Side chain changes in a minibinder for an SMP domain-containing protein

The target is an SMP domain-containing protein from Pentapetalae.

Target sequence: MSQEQPQRPQANQFPEATENHASDPGLVLDKNAITIGEALETSALTRAGDKPLDQSDAAAIQAAEMRATGKNQTEPGGLGAMAQSAATRNTRTMPLQKTTLADVVSGAREKLGADKAVTREDAERVIGAELRNKDDMKTTPGGVAGSMAAAATLNQKTKSG

Starting binder sequence: MEKIDFKKYSKKQLINSIRILLAGFIALVEDEGSSLEEIFEEFIEASYAIKLILEEIKKQEKQ

The two are predicted to dock like this:
């Protein structure tokens, strides 16, 4: 009667090599994968970070936040709302007092409601958002879309290695 | 640059920032629309950021 209850506690169900593992690169890569928050924060370290935040930056940040949270709208009082407010105020602010991209994205990992590894689709959505607000149809080097694209490329390489 | 307190980040996070900066710079260099002036200025900025990050990593390793 009693035999073959495979679900006994104390079974060796704890991860062995297969679960922790070299044989499932997604799990290992998730520990080392670059997150949306990290990509956003790194855009503060480029020349783009020192520039006044504009509407294209705000759109890109809103898209990144929505990808990070899995929601189809920005969070009230969240990073995207802060970016949109800054972009709007900057249109009427003296140049030396404008809020920069770096001012908003510094600490993004703490300001996002959730975070996740950057995927190629995430980067494509952020690029599209930034471009819809750019007359020259070119992303800003080192900016939000550029940092997301770099992160996605790096995460893709790590999967293949 | 001074707006980011690197001491709050782990070595892993600091390395990830270096990786992003380097990959972004390579993309800039490979973009046919990039001018030499644009590449030069971005190199200077990225290099300075990486230097600061590496200095922080060294500090953390001594502790």

All structures and binding effects described here are computed, not measured.

The first trial mutates the binder's glutamine 13 to leucine and glutamate 41 to aspartate. So here's the deal with this variant: it is predicted to bind about as well as the start. In helix 1, Leu13 gives up a hydrogen bond to the target's Arg109 but packs against both that residue and Glu38. In helix 2, Asp41 adds a salt bridge to the target's Arg47. The changes may offset each other, and the start remains the working design.

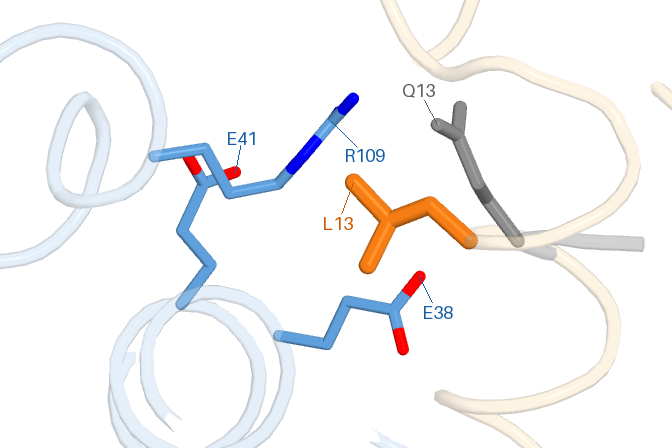
Glutamine 13 to leucine near the target's Glu38, Glu41 and Arg109, with the old side chain gray, the new one orange and target residues blue. Each close-up shows one of several predicted models, with close polar atoms joined by dashes; the text counts only contacts that most of the models share.

A binder with leucine 28 changed to phenylalanine and glutamate 45 to aspartate is a weaker predicted hit than the working design. Phe28 rests on the target's Pro141, as leucine does. The shorter Asp45 hydrogen-bonds to the backbone of the target's Arg47, but the binder's Glu41 and Glu42 stop packing on that arginine. Either mutation could be responsible, and neither is kept.

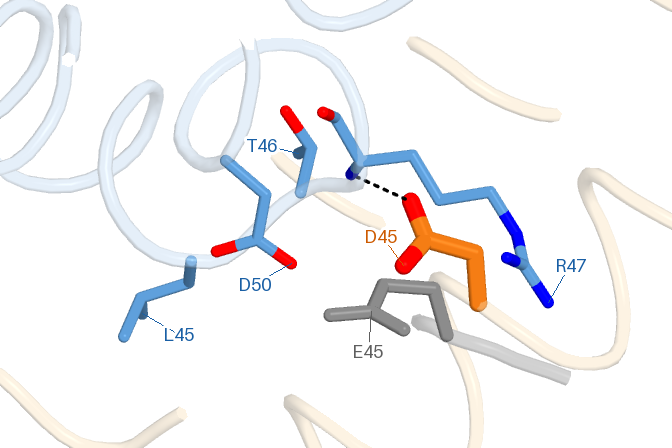
Glutamate 45 to aspartate, with the target's Leu45, Thr46, Arg47 and Asp50.

Under isoleucine 53 to phenylalanine, in binder helix 2, modeled binding is much worse. Isoleucine only grazes the target's Leu45. The ring packs against it, but the binder's Leu21 loses its own contact there, which suggests that the added bulk disturbs an existing fit.

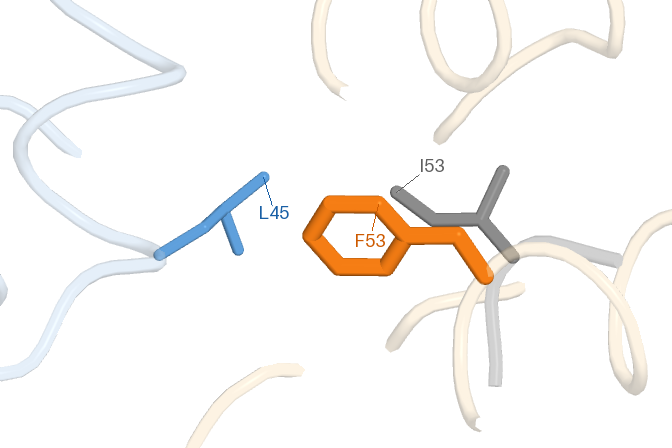
Isoleucine 53 to phenylalanine beside the target's Leu45.

The variant with binder phenylalanine 6 changed to leucine and isoleucine 20 to glutamate is expected to lose a great deal of affinity. In the N-terminal loop, Leu6 fails to maintain the ring's contact with the target's Leu45. In helix 1, Glu20 takes isoleucine's place among the target's Ile34, Ala39, Thr42 and Ser147 and hydrogen-bonds to Thr42. Burying a charge in this largely nonpolar patch is probably costly, though the lost ring may matter too.

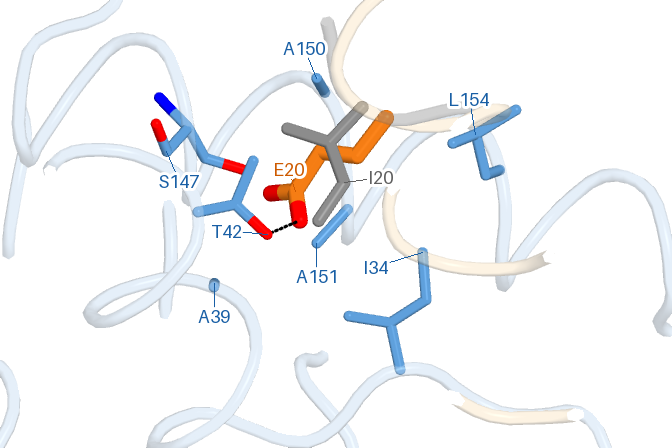
Isoleucine 20 to glutamate among target residues including Ile34, Ala39, Thr42 and Ser147.

When the binder's glutamate 42 and glutamate 45 are both modeled as aspartate, the complex is strongly destabilized. Glu42 packs on the target's Arg47 and forms a salt bridge with it, while Asp42 has no lasting contact. Asp45 picks up a bridge to Arg47 but leaves the target's Thr46. The charges are unchanged, so reach appears to matter along this face of helix 2.

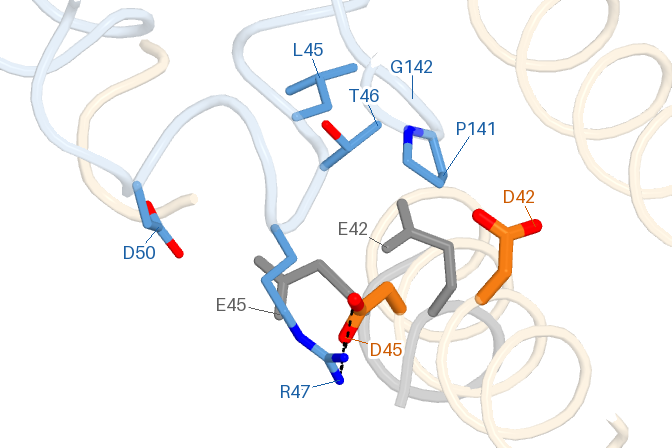
Glutamate 42 and glutamate 45 to aspartate, with target residues including Thr46, Arg47, Asp50 and Pro141.

Per the model, binding moves sharply downward after binder methionine 1 to valine and leucine 21 to threonine. Val1 gains packing on the target's Thr46 and a backbone hydrogen bond to Asp50. In helix 1, however, the small, polar Thr21 cannot match leucine's packing on the target's Thr42 and Leu45. That loss is a plausible cause, although this trial does not isolate it.

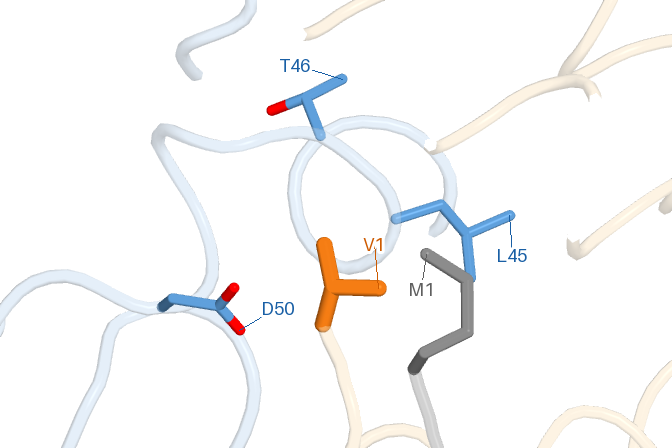
Methionine 1 to valine near the target's Leu45, Thr46 and Asp50.

Here's the deal with binder alanine 23 to serine plus glycine 33 to alanine: predicted binding is worse. Ser23, in helix 1, keeps alanine's contact with the target's Leu154 but loses Ala150. Loop position 33 only brushes the target's Lys138 either way. The hydroxyl may suit a nonpolar surface poorly, or the loop may need glycine's flexibility.

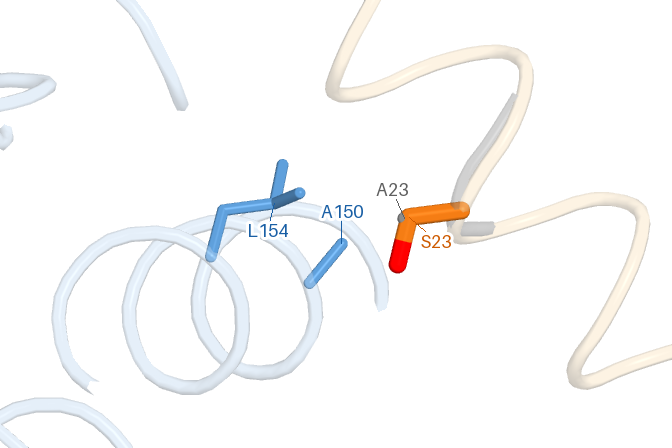
Alanine 23 to serine, with the target's Ala150 and Leu154.

A binder carrying glutamine 13 to tyrosine and aspartate 31 to glutamine is a weaker hit in the model. Tyr13 packs on the target's Glu38 and Arg109, losing glutamine's hydrogen bond to the latter. Loop position 31 stays clear of the target with either side chain. Leu13 made the same trade without an overall drop, so the contacts leave this result unexplained.

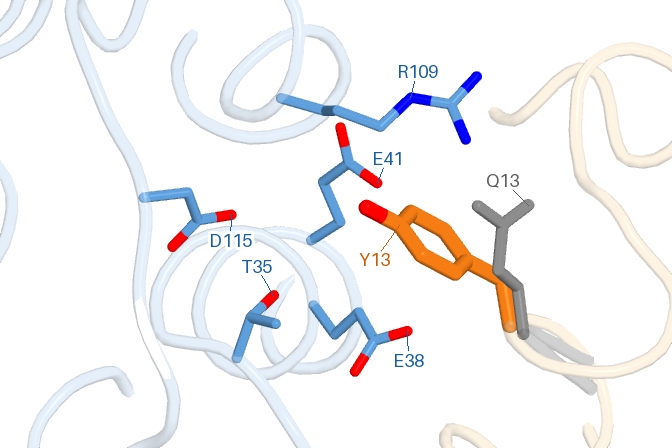
Glutamine 13 to tyrosine, with target residues including Glu38, Glu41 and Arg109.

With glutamate 38 to alanine and alanine 49 to serine, both in binder helix 2, computed binding is much worse. Ala38 loses a glancing contact with the target's Pro141, while Ser49 gains a hydrogen bond to the backbone of the target's Leu45. Farther off, the salt bridge from binder Lys3 to target Asp103 breaks, hinting that the pair alters how the binder sits.

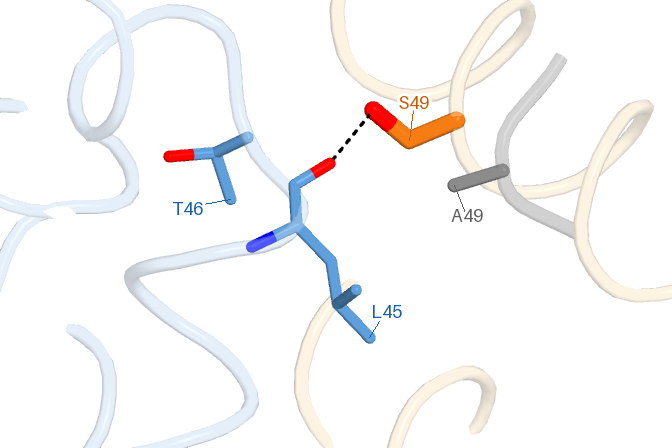
Alanine 49 to serine beside the target's Leu45 and Thr46.

The binder variant with glutamate 45 changed to glutamine is predicted to gain affinity. Glutamate packs on the target's Thr46 and Arg47 but puts a negative charge near Asp50. Glutamine keeps the length and the packing, sheds the charge, and donates a hydrogen bond to the backbone of the target's Leu45. Both the new bond and relief from repulsion likely help. This variant becomes the working design.

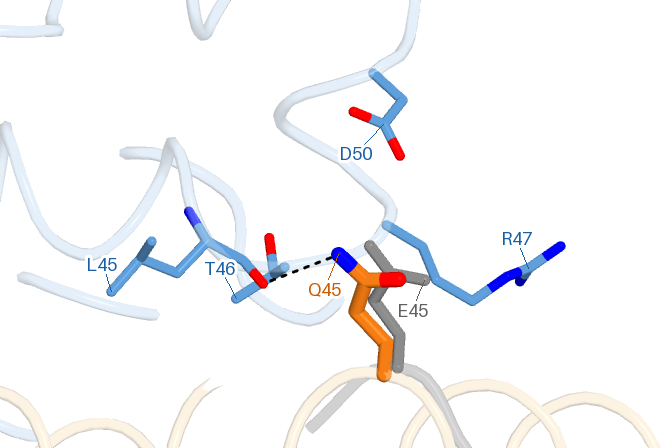
Glutamate 45 to glutamine, with the target's Leu45, Thr46, Arg47 and Asp50.

When arginine 19 to tyrosine is modeled in binder helix 1, the complex is about as stable as with the working design. Arginine lightly touches the target's Asn32, Ile34, Leu154 and Thr158, whereas tyrosine settles on Leu154. Meanwhile, the binder's Ile20 loses contact with the target's Ala39, perhaps canceling any benefit. Arg19 stays.

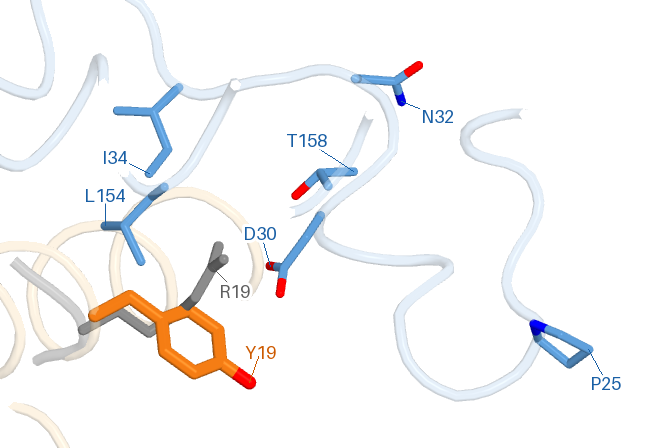
Arginine 19 to tyrosine, with target residues including Asn32, Ile34, Leu154 and Thr158.

Per the model, binding moves neither up nor down to any real degree after binder glutamine 13 to arginine and alanine 23 to serine. Arg13 forms a salt bridge with the target's Glu41 but brings its positive charge close to Arg109, so attraction and repulsion may balance. Ser23 holds both Ala150 and Leu154 on the target this time, suggesting that serine is not always a liability. Neither mutation is kept.

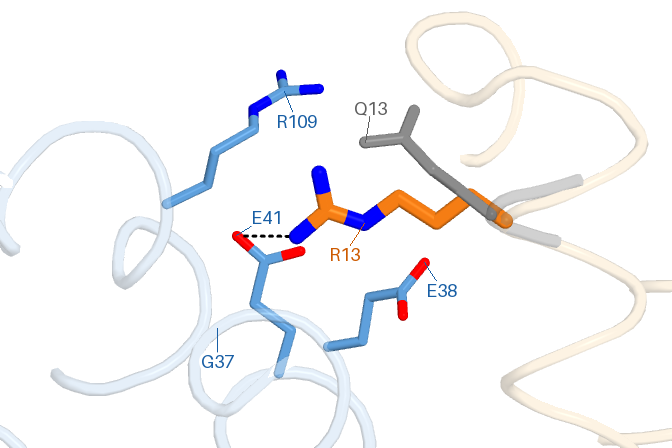
Glutamine 13 to arginine near the target's Gly37, Glu38, Glu41 and Arg109.

So here's the deal with binder phenylalanine 6 to tyrosine: it is expected to bind the target worse. The ring still packs on the target's Leu45, and the binder's Gln45 even gains hydrogen bonds, but its Ile4 loses contact with the target's Ala44. The added hydroxyl may unsettle this nonpolar corner.

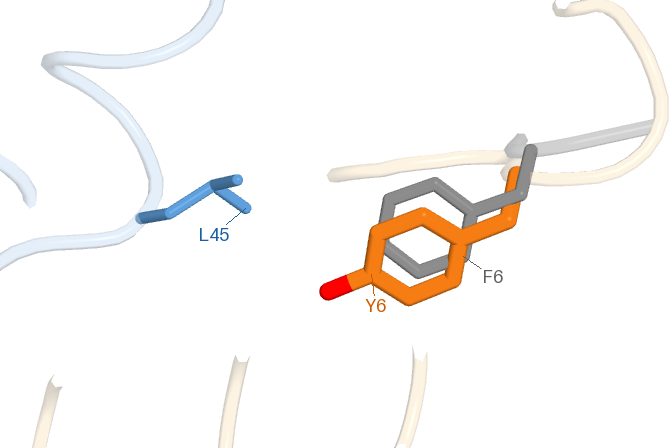
Phenylalanine 6 to tyrosine beside the target's Leu45.

A binder with isoleucine 4 changed to lysine is a far weaker predicted hit. Isoleucine lies against the target's Ala44 and Leu45, while lysine finds no stable partner. Salt bridges from binder Lys3 to target Asp103 and from binder Lys8 to target Glu110 also disappear. A hydrophobic residue here seems to anchor the whole N-terminal loop.

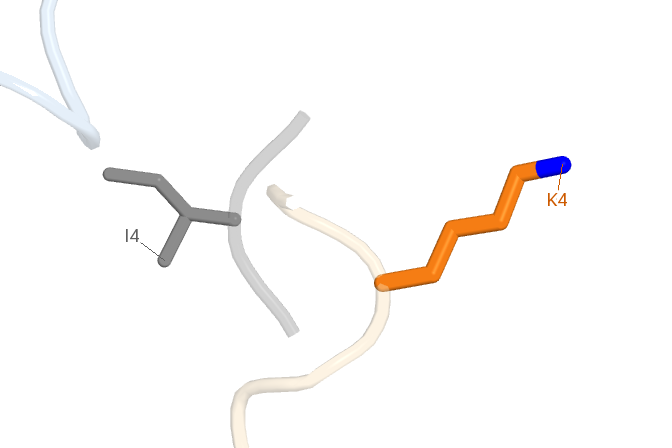
Isoleucine 4 to lysine, with the old binder superimposed on the new pose and no target residue near enough to draw.

Under binder glutamate 38 to tryptophan and glutamine 45 to alanine, predicted binding is much worse. Trp38 packs on the target's Pro141, which glutamate only skims. Ala45 loses the target's Thr46 and the hydrogen bond to the Leu45 backbone, and the binder's Glu42 loses its salt bridge to the target's Arg47. The weakened grip of helix 2 may explain the drop, though either mutation could contribute.

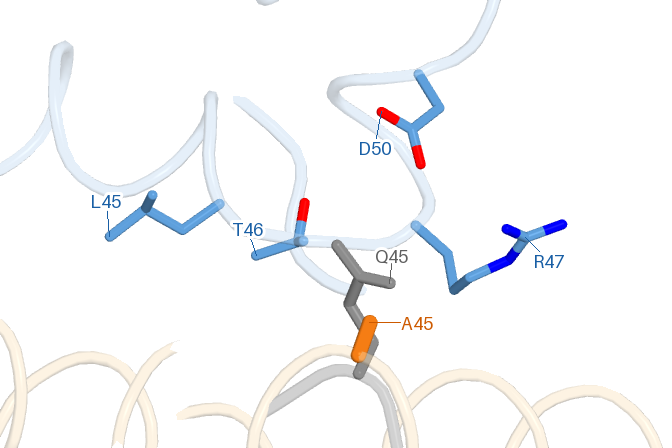
Glutamine 45 to alanine, with the target's Leu45, Thr46, Arg47 and Asp50.

The variant with binder lysine 12 changed to alanine is expected to roughly keep the working design's affinity. The helix 1 lysine packs on the target's Asn32 and forms a salt bridge with Glu38, and alanine gives up nearly all of this. The bridge may be worth little, or a new hydrogen bond from binder Asn16 to the target's Asn32 backbone may compensate. Lys12 stays.

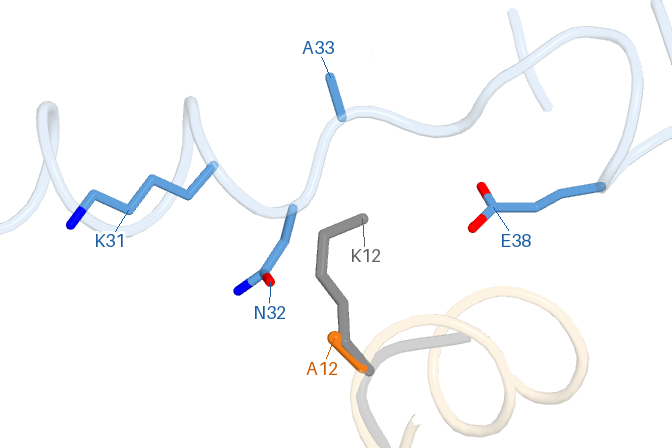
Lysine 12 to alanine near the target's Lys31, Asn32, Ala33 and Glu38.

When binder isoleucine 4 to valine and glutamine 13 to leucine are modeled together, the complex is stabilized. Val4 lets go of the target's Ala44 but keeps a hydrophobic hold on Leu45. Leu13 packs on the target's Glu38 as well as Arg109, plausibly against their nonpolar stems. Leu13 brought no net gain alongside Asp41, and Val4 is untested alone, so the credit cannot be divided. Both join Gln45 in the working design.

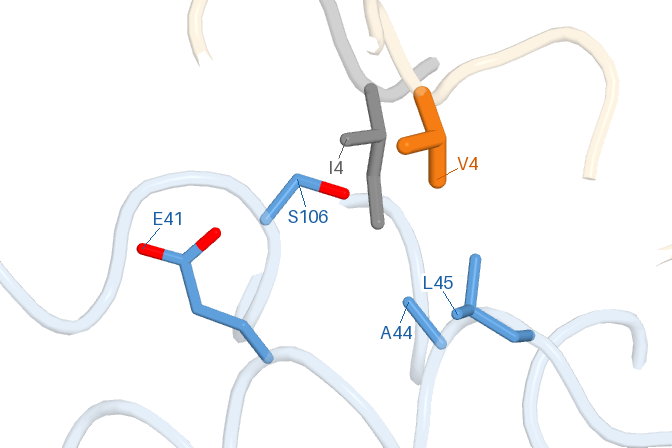
Isoleucine 4 to valine, with the target's Glu41, Ala44, Leu45 and Ser106.

Per the model, binding holds about level after binder lysine 3 to serine. Serine replaces the salt bridge to the target's Asp103 with a hydrogen bond, packs on Ala102, and bonds to Ser106 through its backbone. This loop position apparently can manage without a charge, but the working design keeps Lys3.

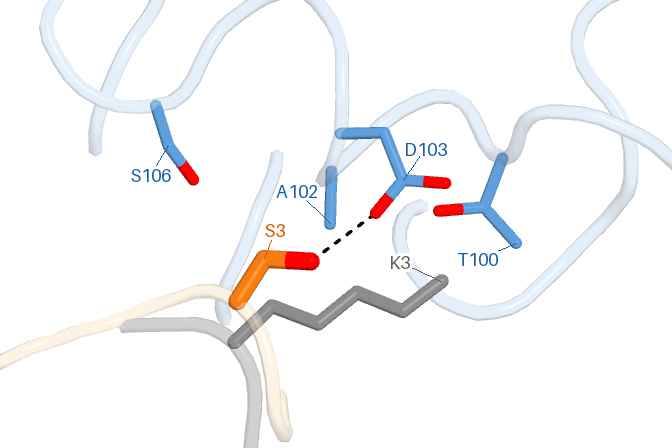
Lysine 3 to serine near the target's Thr100, Ala102, Asp103 and Ser106.

And here's the deal with binder asparagine 16 to methionine: predicted binding is far worse. In helix 1, asparagine packs on the target's Ile34 and Glu38 and hydrogen-bonds to Glu38. Methionine instead reaches the patch around the target's Ala39, Thr42 and Ser147, where binder Ile20 sits in the working design. The binder's Lys12 and Ser17 lose their polar contacts, suggesting that the extra packing pulls the helix out of position. Asn16 stays.

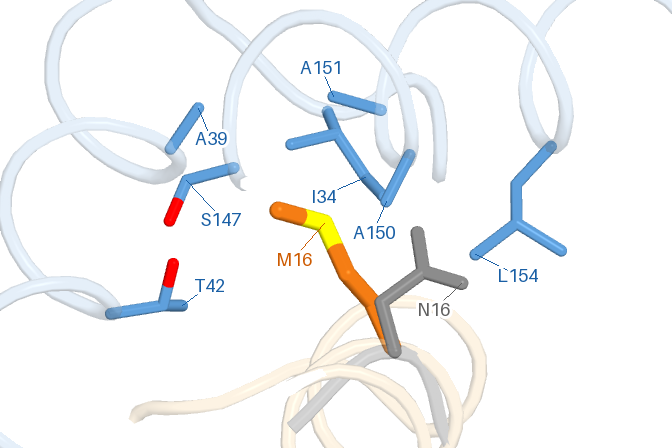
Asparagine 16 to methionine, with the old binder superimposed on the new pose and target residues including Ile34, Ala39, Thr42 and Ser147.

The best design overall carries isoleucine 4 to valine, glutamine 13 to leucine and glutamate 45 to glutamine. It is predicted to bind far better than the start, with a confidently modeled interface.

Final binder sequence: MEKVDFKKYSKKLLINSIRILLAGFIALVEDEGSSLEEIFEEFIQASYAIKLILEEIKKQEKQ

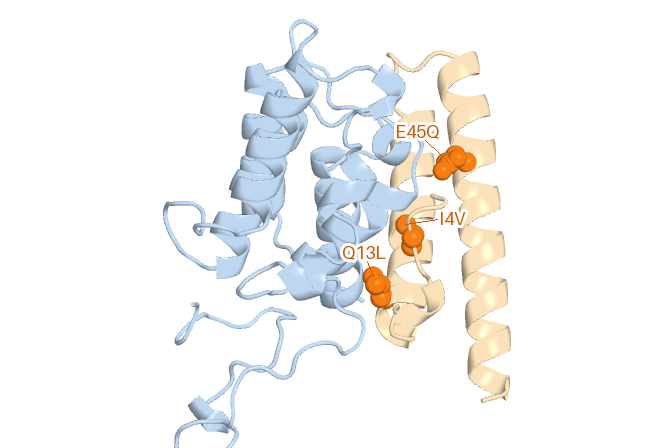
The whole final complex, with the target pale blue, the binder pale orange and side chains that differ from the start as orange spheres.

For this target, the predictions favor nonpolar cover for its Leu45, supplied by the binder's Val4, Phe6 and Leu21. Along helix 1, they favor Ile20 in the patch around the target's Ile34 and Ala39, Leu13 against the target's Glu38 and Arg109, and the small, polar Asn16 bonded to that same glutamate. Along helix 2, they favor Glu42, long enough to reach the target's Arg47, and a neutral Gln45 that bonds to the target's backbone without repelling Asp50. The evidence for binder positions 13, 20, 21 and 42 comes from paired mutations and is less certain. Binder positions 3, 12 and 19 tolerate the substitutions tried.

The predictions argue against lysine at binder position 4, tyrosine at 6, methionine at 16 and phenylalanine at 53. More tentatively, they discourage a charge at 20 and shorter side chains at 21, 42 and 45. In these models, an added contact is often a poor bargain when neighboring residues lose theirs.